# Varying a nanobody's loops against TCHQD

An arginine projects from a helix of TCHQD, a glutathione S-transferase from Arabidopsis thaliana, and two loops of a 123-residue nanobody meet around it. Nearby, glutamates offer an acidic surface for hydrogen bonding.

Target sequence: MQLYHHPYSIDSQRVRLALEEKGIDYTSYHVNPITGKHMDPSFFRMNPNAKLPVFRNGSHIILDTIEIIEYLERIAEVSSGIEDATFNREVVEWMRKIREWESKLFTLAHIPDNRRLYVSKFLRMVVIARMAESPDLASAYHRKLREAYDTEDKLKDPGALRRSKDHLLRLLDEVETKLEGTTYLAGNEFSMADVMLIPVLARLSLLDLEEEYISSRKNLAEYWALVRRRPSYKKVIGRYFNGWRKYATLVKTWMFVRVRSLLRKY

Starting nanobody: QVQLQESGGGLVQPGGSLRLSCAASGFTFSSYAMNWVRQAPGEGREWVSYISSSGGTTYYADSVKGRFTIARDNVKNTLYLLMDSLKSDDTAVYYCARDWRYSSYWKPEFDSWGQGTQVTVSS

Co-folded model of the target and the binder:
């Protein structure tokens, strides 16, 4: 089983948490989207939406995070002969609800404009180069260019940003209420609903927003402290949020982008 | 207020084609796997086809494989069933059905149904 992902991608973290909690072995391939590696023709043929993660088991390729998690539930059931009672309707309903929040727009709104625009220009130049190199994929690359411009337009729309924030606040208020009665999101046992939520909280932590969104909610704050002690969290997320690894990743990414831009070698 | 409404049924001769549509409202259509299920006169309901929430994965009952194509348009919130090479055995009421899962076609558990559309194949 193979996973193409990046350690700081929310959906990548969701799939990796699921794999670790189920004890499923997999081969990890890092693809850094800021460097444009997800736009390479070989990856793009497998994944024309150029989104992470990409899960592969033989010829079977799954691109949707929740579909990957449901596939992992099936594999675990077939392997053990035991259906996981914690994977039920309430869990899937929580997974949908959490996924509906647009994390990309929220994240980009918290990055300084000059950095974001520099990386956005670099990525557009990479896409243009790939279109020239692979004419058979040109329409799919053109769609990715359109998506980049549409995202930039949404970042200029205060209403879209406000709606994304309001949606997150409503989601976290609902979680806060649920956690009054249960240890984990969908009950007193850890489930795939928690796997969907933990990377959202980790993203808020990465953006220095814990106090505003997490600490202000008593039950959510306790939950956040609890889930960070899990071995799966430490391996998938905690390891990469250490200051030196975070700095090393940032430096390597910026060096790559700047060198490639200066050399005009996309 | 989940609503599913099928259309496109009718009378067709053997070997003919039909395209069924299912208009969905009252929920986030792109977040649900969708199915076609049929019921012939005097028979129980038979699962026909499945499509994942993204549209990336499709499955078909052996009785329709190679003749039917399931598709979805997540922008228009519409599910389709393109039926080719129709046989008299395909005569049934066709329902679109929502599963509470994303992709668990091996354990379908439908929580919402349409009213159905009649397909009649007769010579």
């Amino acid at each position: 089983m193979q996973l193409y992902h990046h350690p700081y991608s929310i959906d990548s973290q969701r799939v990796r948490l699921a794999l670790e909690e189920k004890g499923i072995d997999y081969t990890s391939y890092h693809v850094n989207p800021i460097t444009g590696k997800h736009m390479d023709p070989s990856f793009f043929r497998m994944n024309p939406n150029a989104k992470l993660p990409v899960f592969r088991n033989g010829s079977h390729i799954i691109l949707d995070t929740i579909e990957i998690i449901e596939y992992l539930e099936r594999i675990a059931e077939v392997s053990s002969g035991i259906e996981d009672a914690t994977f039920n309707r309430e869990v899937v309903e929580w997974m949908r609800k959490i996924r509906e929040w647009e994390s990309k727009l929220f994240t980009l709104a918290h990055i300084p404009d000059n950095r974001r625009l520099y990386v956005s220009k670099f990525l557009r130049m990479v896409v243009i180069a790939r279109m020239a190199e692979s004419p058979d994929l040109a329409s799919a690359y053109h769609r990715k260019l359109r998506e980049a411009y549409d995202t930039e337009d949404k970042l200029k729309d205060p209403g879209a940003l406000r709606r994304s924030k309001d949606h997150l606040l409503r989601l976290l208020d609902e979680v806060e209420t649920k956690l009054e009665g249960t240890t984990y999101l969908a009950g007193n046992e850890f489930s795939m609903a928690d796997v969907m939520l933990i990377p959202v909280l980790a993203r808020l932590s990465l953006l220095d927003l814990e106090e505003e969104y997490i600490s202000s909610r008593k039950n959510l704050a306790e939950y956040w402290a609890l889930v960070r002690r899990r071995p799966s969290y430490k391996k998938v997320i905690g390891r990469y949020f250490n200051g030196w690894r975070k700095y090393a990743t940032l430096v390597k990414t910026w060096m790559f982008v700047r060198v490639r831009s200066l050399l005009r070698k996309y | 207020q989940v609503q599913l409404q099928e259309s496109g049924g009718g009378l067709v001769q053997p070997g003919g084609s039909l395209r069924l549509s299912c208009a969905a409202s009252g929920f986030t259509f792109s977040s649900y796997a969708m199915n076609w299920v049929r019921q012939a006169p005097g028979e129980g309901r038979e699962w026909v086809s499945y499509i994942s929430s993204s549209g990336g994965t499709t499955y078909y009952a052996d009785s329709v494989k190679g003749r039917f194509t399931i598709a979805r348009d997540n922008v228009k919130n519409t599910l389709y069933l393109l039926m080719d090479s129709l046989k008299s055995d395909d005569t049934a009421v066709y329902y679109c059905a929502r599963d509470w899962r994303y992709s668990s076609y091996w354990k379908p558990e439908f929580d919402s149904w349409g009213q159905g559309t009649q397909v009649t194949v007769s010579s």

All structures and outcomes here are computed, and none is measured. Numbering runs sequentially along each chain, with no antibody scheme.

The arginine is target Arg96, contacted by the binder's CDR1 and CDR3, while CDR2 serines hydrogen-bond to target Glu67. Each variant is built from, and compared with, the reference, meaning the best design so far. Replacements are always in the binder.

## CDR3 and its charged surroundings

Trp100Tyr replaces a tryptophan that rests against target Asn88, Arg89 and Val92 and hydrogen-bonds through its backbone to Arg96. Predicted binding goes down sharply, and the starting design remains the reference. The variant cannot be placed reliably on the target. Tyrosine's smaller ring may cover this patch less well than the indole.

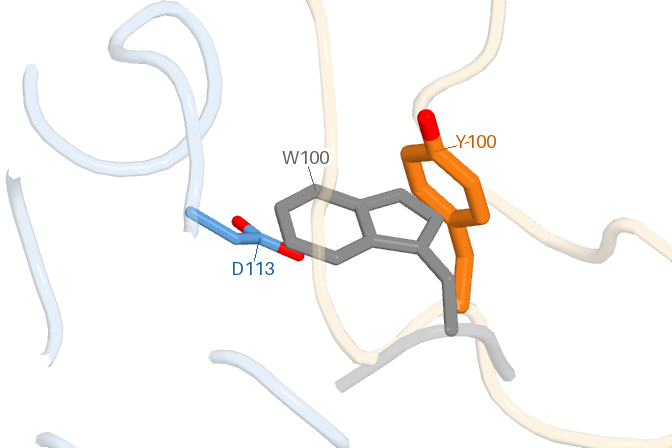
Trp100Tyr near target Asp113, with the old binder laid onto the new pose, the old side chain gray, the new orange and the target residue blue. Each close-up shows one of several predicted models, with close polar atoms joined by dashes; the text follows the consensus of the predictions, so the two can differ.

Lys107Tyr replaces a lysine that forms salt bridges with target Glu77 and Glu83. The modelled interface is likely better than the reference's, so this variant takes over. Tyr107 has no lasting target contact. Elsewhere, binder Tyr32 and Ser53 gain hydrogen bonds to target Arg96 and Glu67 respectively, and binder Tyr105 settles against target Glu70, to which binder Ser104 loses its bonds. Binder Arg98 also no longer sits close to the like-charged target Arg89, so the benefit may be indirect.

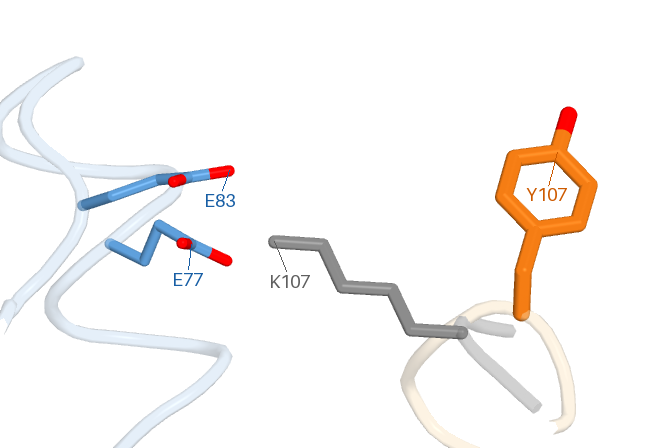
Lys107Tyr with target Glu77 and Glu83.

Glu109Gly removes a side chain that only grazes target Arg89. Computed binding deteriorates greatly versus the reference, and Glu109 stays. No dependable pose emerges. Glycine may loosen the loop, and losing a negative charge near an arginine could add to the cost.

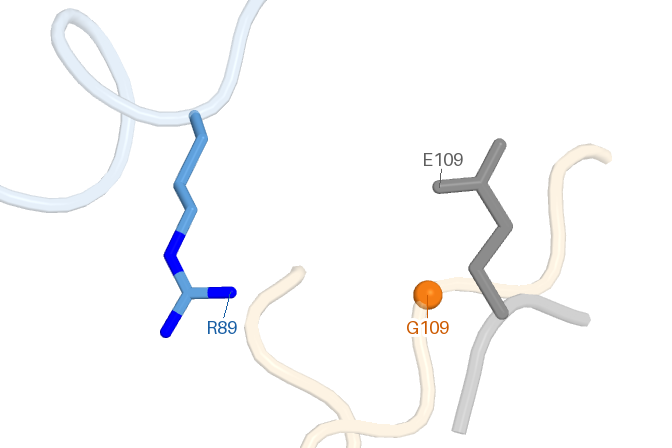
Glu109Gly with target Arg89.

## CDR2 beside target Glu67 and His60

Ser54Thr adds a methyl group to a serine whose backbone and hydroxyl both hydrogen-bond to target Glu67. What happens to predicted binding is that it falls steeply, leaving the reference unchanged. The binder's placement becomes uncertain. Threonine keeps a hydroxyl, and the contacts do not explain so large a loss.

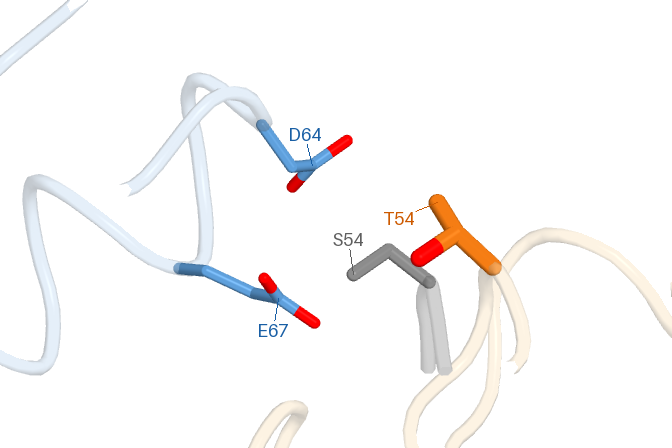
Ser54Thr with target Asp64 and Glu67.

Thr57His puts a ring where threonine just brushes target His60. The variant shows far poorer predicted binding and is set aside. Without a trustworthy pose, one can only suggest that the larger side chain is hard to accommodate in this particular reference.

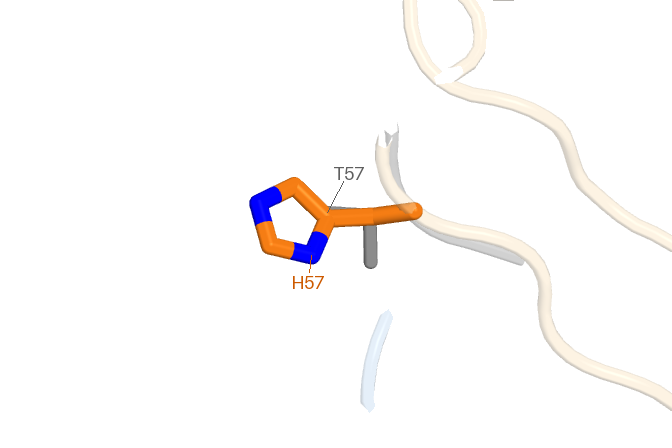
Thr57His, with the old binder laid onto the new pose and no target residue near enough to draw.

## The aromatic stretch of CDR3 and its neighbours

Tyr107His exchanges a ring that has no stable target contact for a smaller, more polar one. Predicted binding goes up, and the variant becomes the reference. His107 finds no regular partner either, so direct contacts leave the gain unexplained.

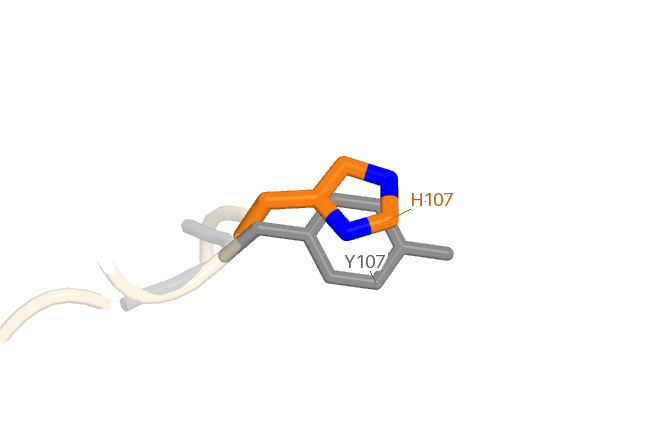
Tyr107His, with no target residue near enough to draw.

Ser54Tyr, Arg101Lys, Tyr105Leu and Trp106His come together. In the reference, Ser54 bonds to target Glu67, Arg101 skims target Glu70 and Val92, and Tyr105 lies against target Tyr71 and Arg74. Trp106 covers target Glu70, Glu73, Arg74 and Phe87 and hydrogen-bonds to Glu77. The modelled interface is likely far worse, and none of the replacements is kept. No convincing pose remains. Shrinking two aromatic side chains may sacrifice packing, and Tyr54 may crowd CDR2, but these effects cannot be separated.

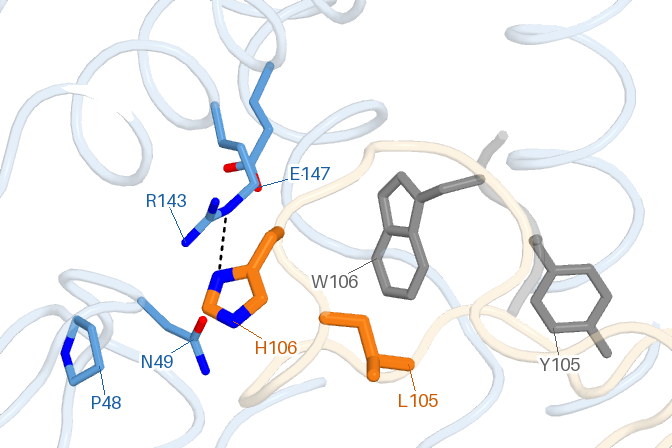
Trp106His and Tyr105Leu with target Pro48, Asn49, Arg143 and Glu147, the old binder laid onto the new pose.

The next variant combines Trp100Ile, Tyr102Phe and Glu109Trp. Trp100 sits on target Asn88, Arg89 and Val92, and Glu109 lightly touches that same arginine. Tyr102 nestles against target Ile66, Val92 and Arg96, with a backbone bond to Glu70. Computed binding deteriorates severely versus the reference, which stands. The new contacts cannot be read with confidence. Losing the indole is a plausible cause, given Trp100Tyr, but so is losing Glu109, given Glu109Gly.

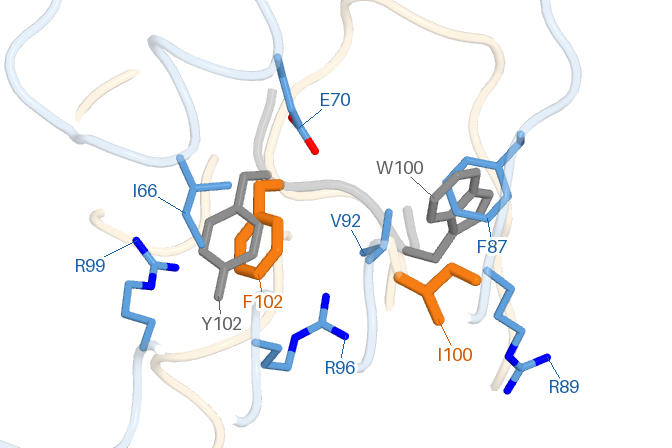
Tyr102Phe and Trp100Ile with target Ile66, Glu70, Phe87, Arg89, Val92, Arg96 and Arg99.

Tyr50Ser in CDR2 joins Arg98Lys, Ser104Asn and His107Arg in CDR3, all at positions without persistent target contacts. What happens to predicted binding is that it rises, and all four pass into the reference. The new side chains also lack steady partners. However, binder Arg101 and Ser103 now press against target Glu70, and binder Tyr105 hydrogen-bonds to target His60. The replacements may help seat the loops, though none can be credited individually.

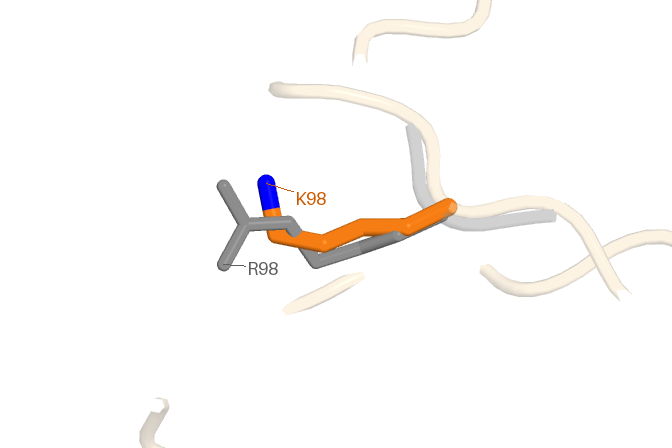
Arg98Lys, with no target residue near enough to draw.

## The loops around target Arg96, Glu67 and Glu70

Ser31Tyr, Tyr32Arg, Ser52Lys and Ser54Tyr alter two loops at once. Ser31 and Tyr32 both touch and hydrogen-bond to target Arg96, while Ser52 and Ser54 bond to target Glu67. The variant shows much poorer predicted binding and is dropped. It has no well-defined pose. Arg32 could repel target Arg96, and bulky substitutes for the serines could disrupt their close hydrogen bonds.

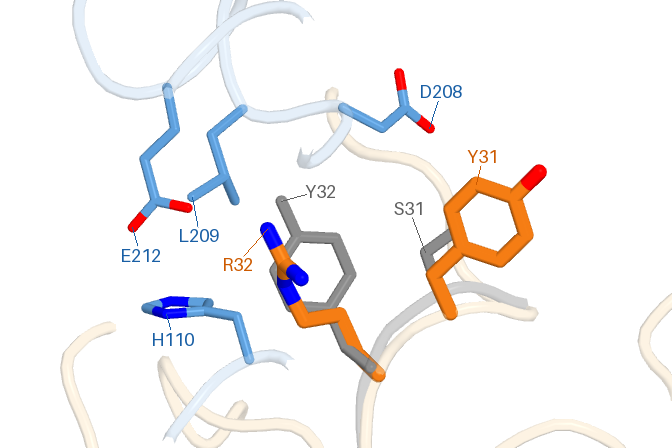
Tyr32Arg and Ser31Tyr with target His110, Asp208, Leu209 and Glu212, the old binder laid onto the new pose.

Ser54Thr now comes with Lys98Arg, Tyr102Phe and Arg107Lys. Ser54 bonds to target Glu67, Tyr102 rests on target Ile66, Val92 and Arg96, and the other two have no stable partners. Predicted binding goes up slightly, making this the reference. Thr54 preserves the hydrogen bonds and adds packing against target Asp64 and Glu67. Phe102 keeps tyrosine's contacts, Arg98 and Lys107 remain unengaged, and binder Thr28 gains a hydrogen bond to target Glu100. The extra packing may help, but Ser54Thr alone was strongly disfavored earlier, so its effect seems to depend on the surrounding sequence.

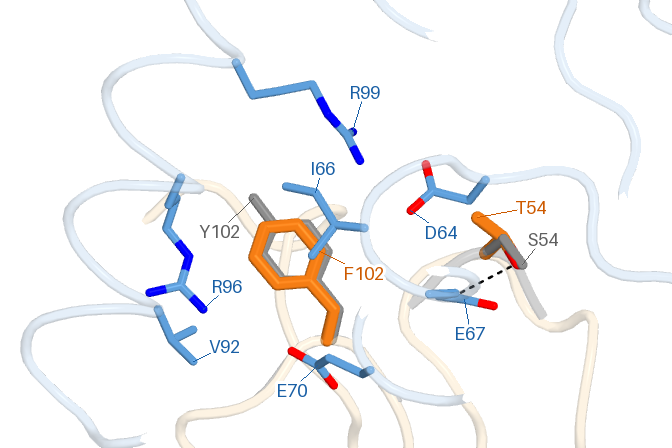
Tyr102Phe and Ser54Thr with target Asp64, Ile66, Glu67, Glu70, Val92, Arg96 and Arg99.

Tyr32Trp and Ser103Lys replace residues that lie against and hydrogen-bond to target Arg96 and Glu70, respectively. The modelled interface is likely much worse than that of the reference, which is retained. No reliable placement is found. Although lysine complements glutamate in charge, it may be too long for serine's space, and tryptophan lacks tyrosine's hydroxyl. Either could be responsible.

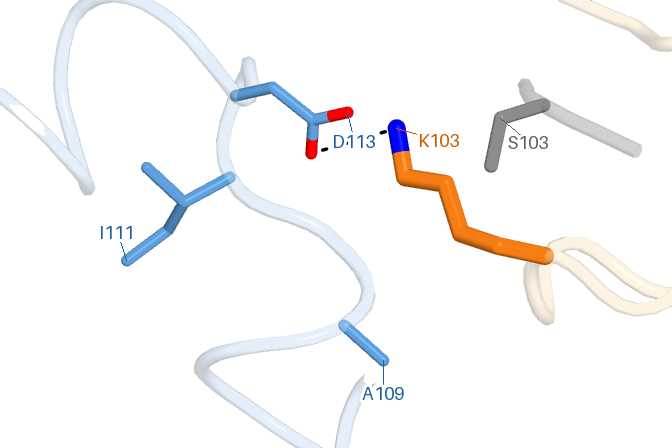
Ser103Lys with target Ala109, Ile111 and Asp113, the old binder laid onto the new pose.

Phe102Tyr restores a hydroxyl to the ring lying on target Ile66, Val92 and Arg96. Computed binding holds about steady versus the reference, so Phe102 stays. The ring's contacts and the backbone bond to target Glu70 persist. Binder Tyr105 gains contact with that glutamate, while binder Thr28 loses its bond to target Glu100. The hydroxyl appears to matter little.

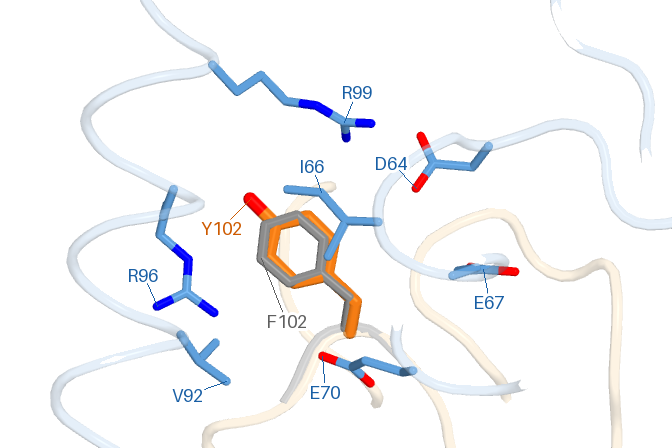
Phe102Tyr with target residues including Ile66, Glu70, Val92 and Arg96.

Thr54Ser, Thr57His and Phe102Tyr are combined. Thr54 contacts target Asp64 and Glu67, Thr57 scarcely reaches target His60, and Phe102 lies on target Ile66, Val92 and Arg96. What happens to predicted binding is that it stays roughly put, and so does the reference. Ser54 keeps the hydrogen bonds but loses the packing, and Tyr102 matches phenylalanine's contacts. His57 lies against target His60 and Ile62 and bonds to the backbone of Ile61. Gains and losses may cancel. Histidine, disfavored at this position earlier, is tolerated in this setting.

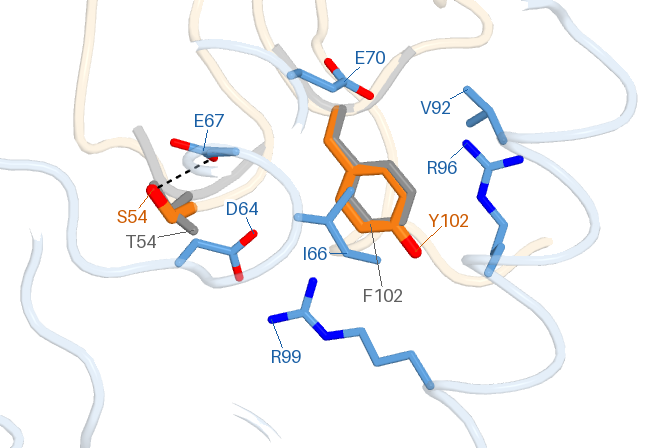
Phe102Tyr and Thr54Ser with target residues including Asp64, Ile66, Glu67, Val92 and Arg96.

## The whole interface

The best design is the variant made with Ser54Thr, Lys98Arg, Tyr102Phe and Arg107Lys. Positions 98 and 107 have returned to their original residues, leaving Tyr50Ser, Ser54Thr, Tyr102Phe and Ser104Asn as the net changes. Its interface is confidently modelled, and its predicted binding is far better than the start's.

Final nanobody: QVQLQESGGGLVQPGGSLRLSCAASGFTFSSYAMNWVRQAPGEGREWVSSISSTGGTTYYADSVKGRFTIARDNVKNTLYLLMDSLKSDDTAVYYCARDWRFSNYWKPEFDSWGQGTQVTVSS

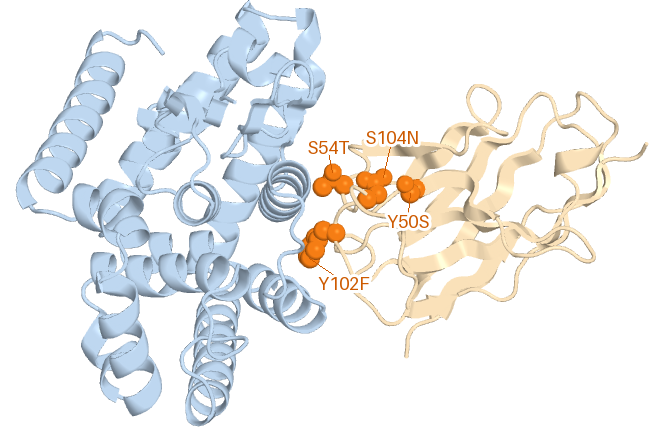
The final complex, with the target pale blue, the binder pale orange and side chains that differ from the start as orange spheres.

The predictions favor small hydroxyl-bearing side chains facing the target's glutamates: binder Ser52, Ser53 and serine or threonine at 54 for Glu67, and binder Ser103 for Glu70. They favor binder Ser31 and Tyr32 around target Arg96, and Glu109 in a salt bridge with target Arg89. CDR3 aromatics supply much of the packing, with Trp100 and either phenylalanine or tyrosine at 102 around target Val92, and Tyr105 and Trp106 around target Arg74.

They argue against shrinking Trp100 or removing Glu109. Less certainly, since the evidence comes from combined replacements, they disfavor smaller residues at 105 and 106, and bulkier or positive ones at 31, 32, 52, 54 and 103. Positions without steady contacts, such as 50, 98, 104 and 107, offer the most room for change.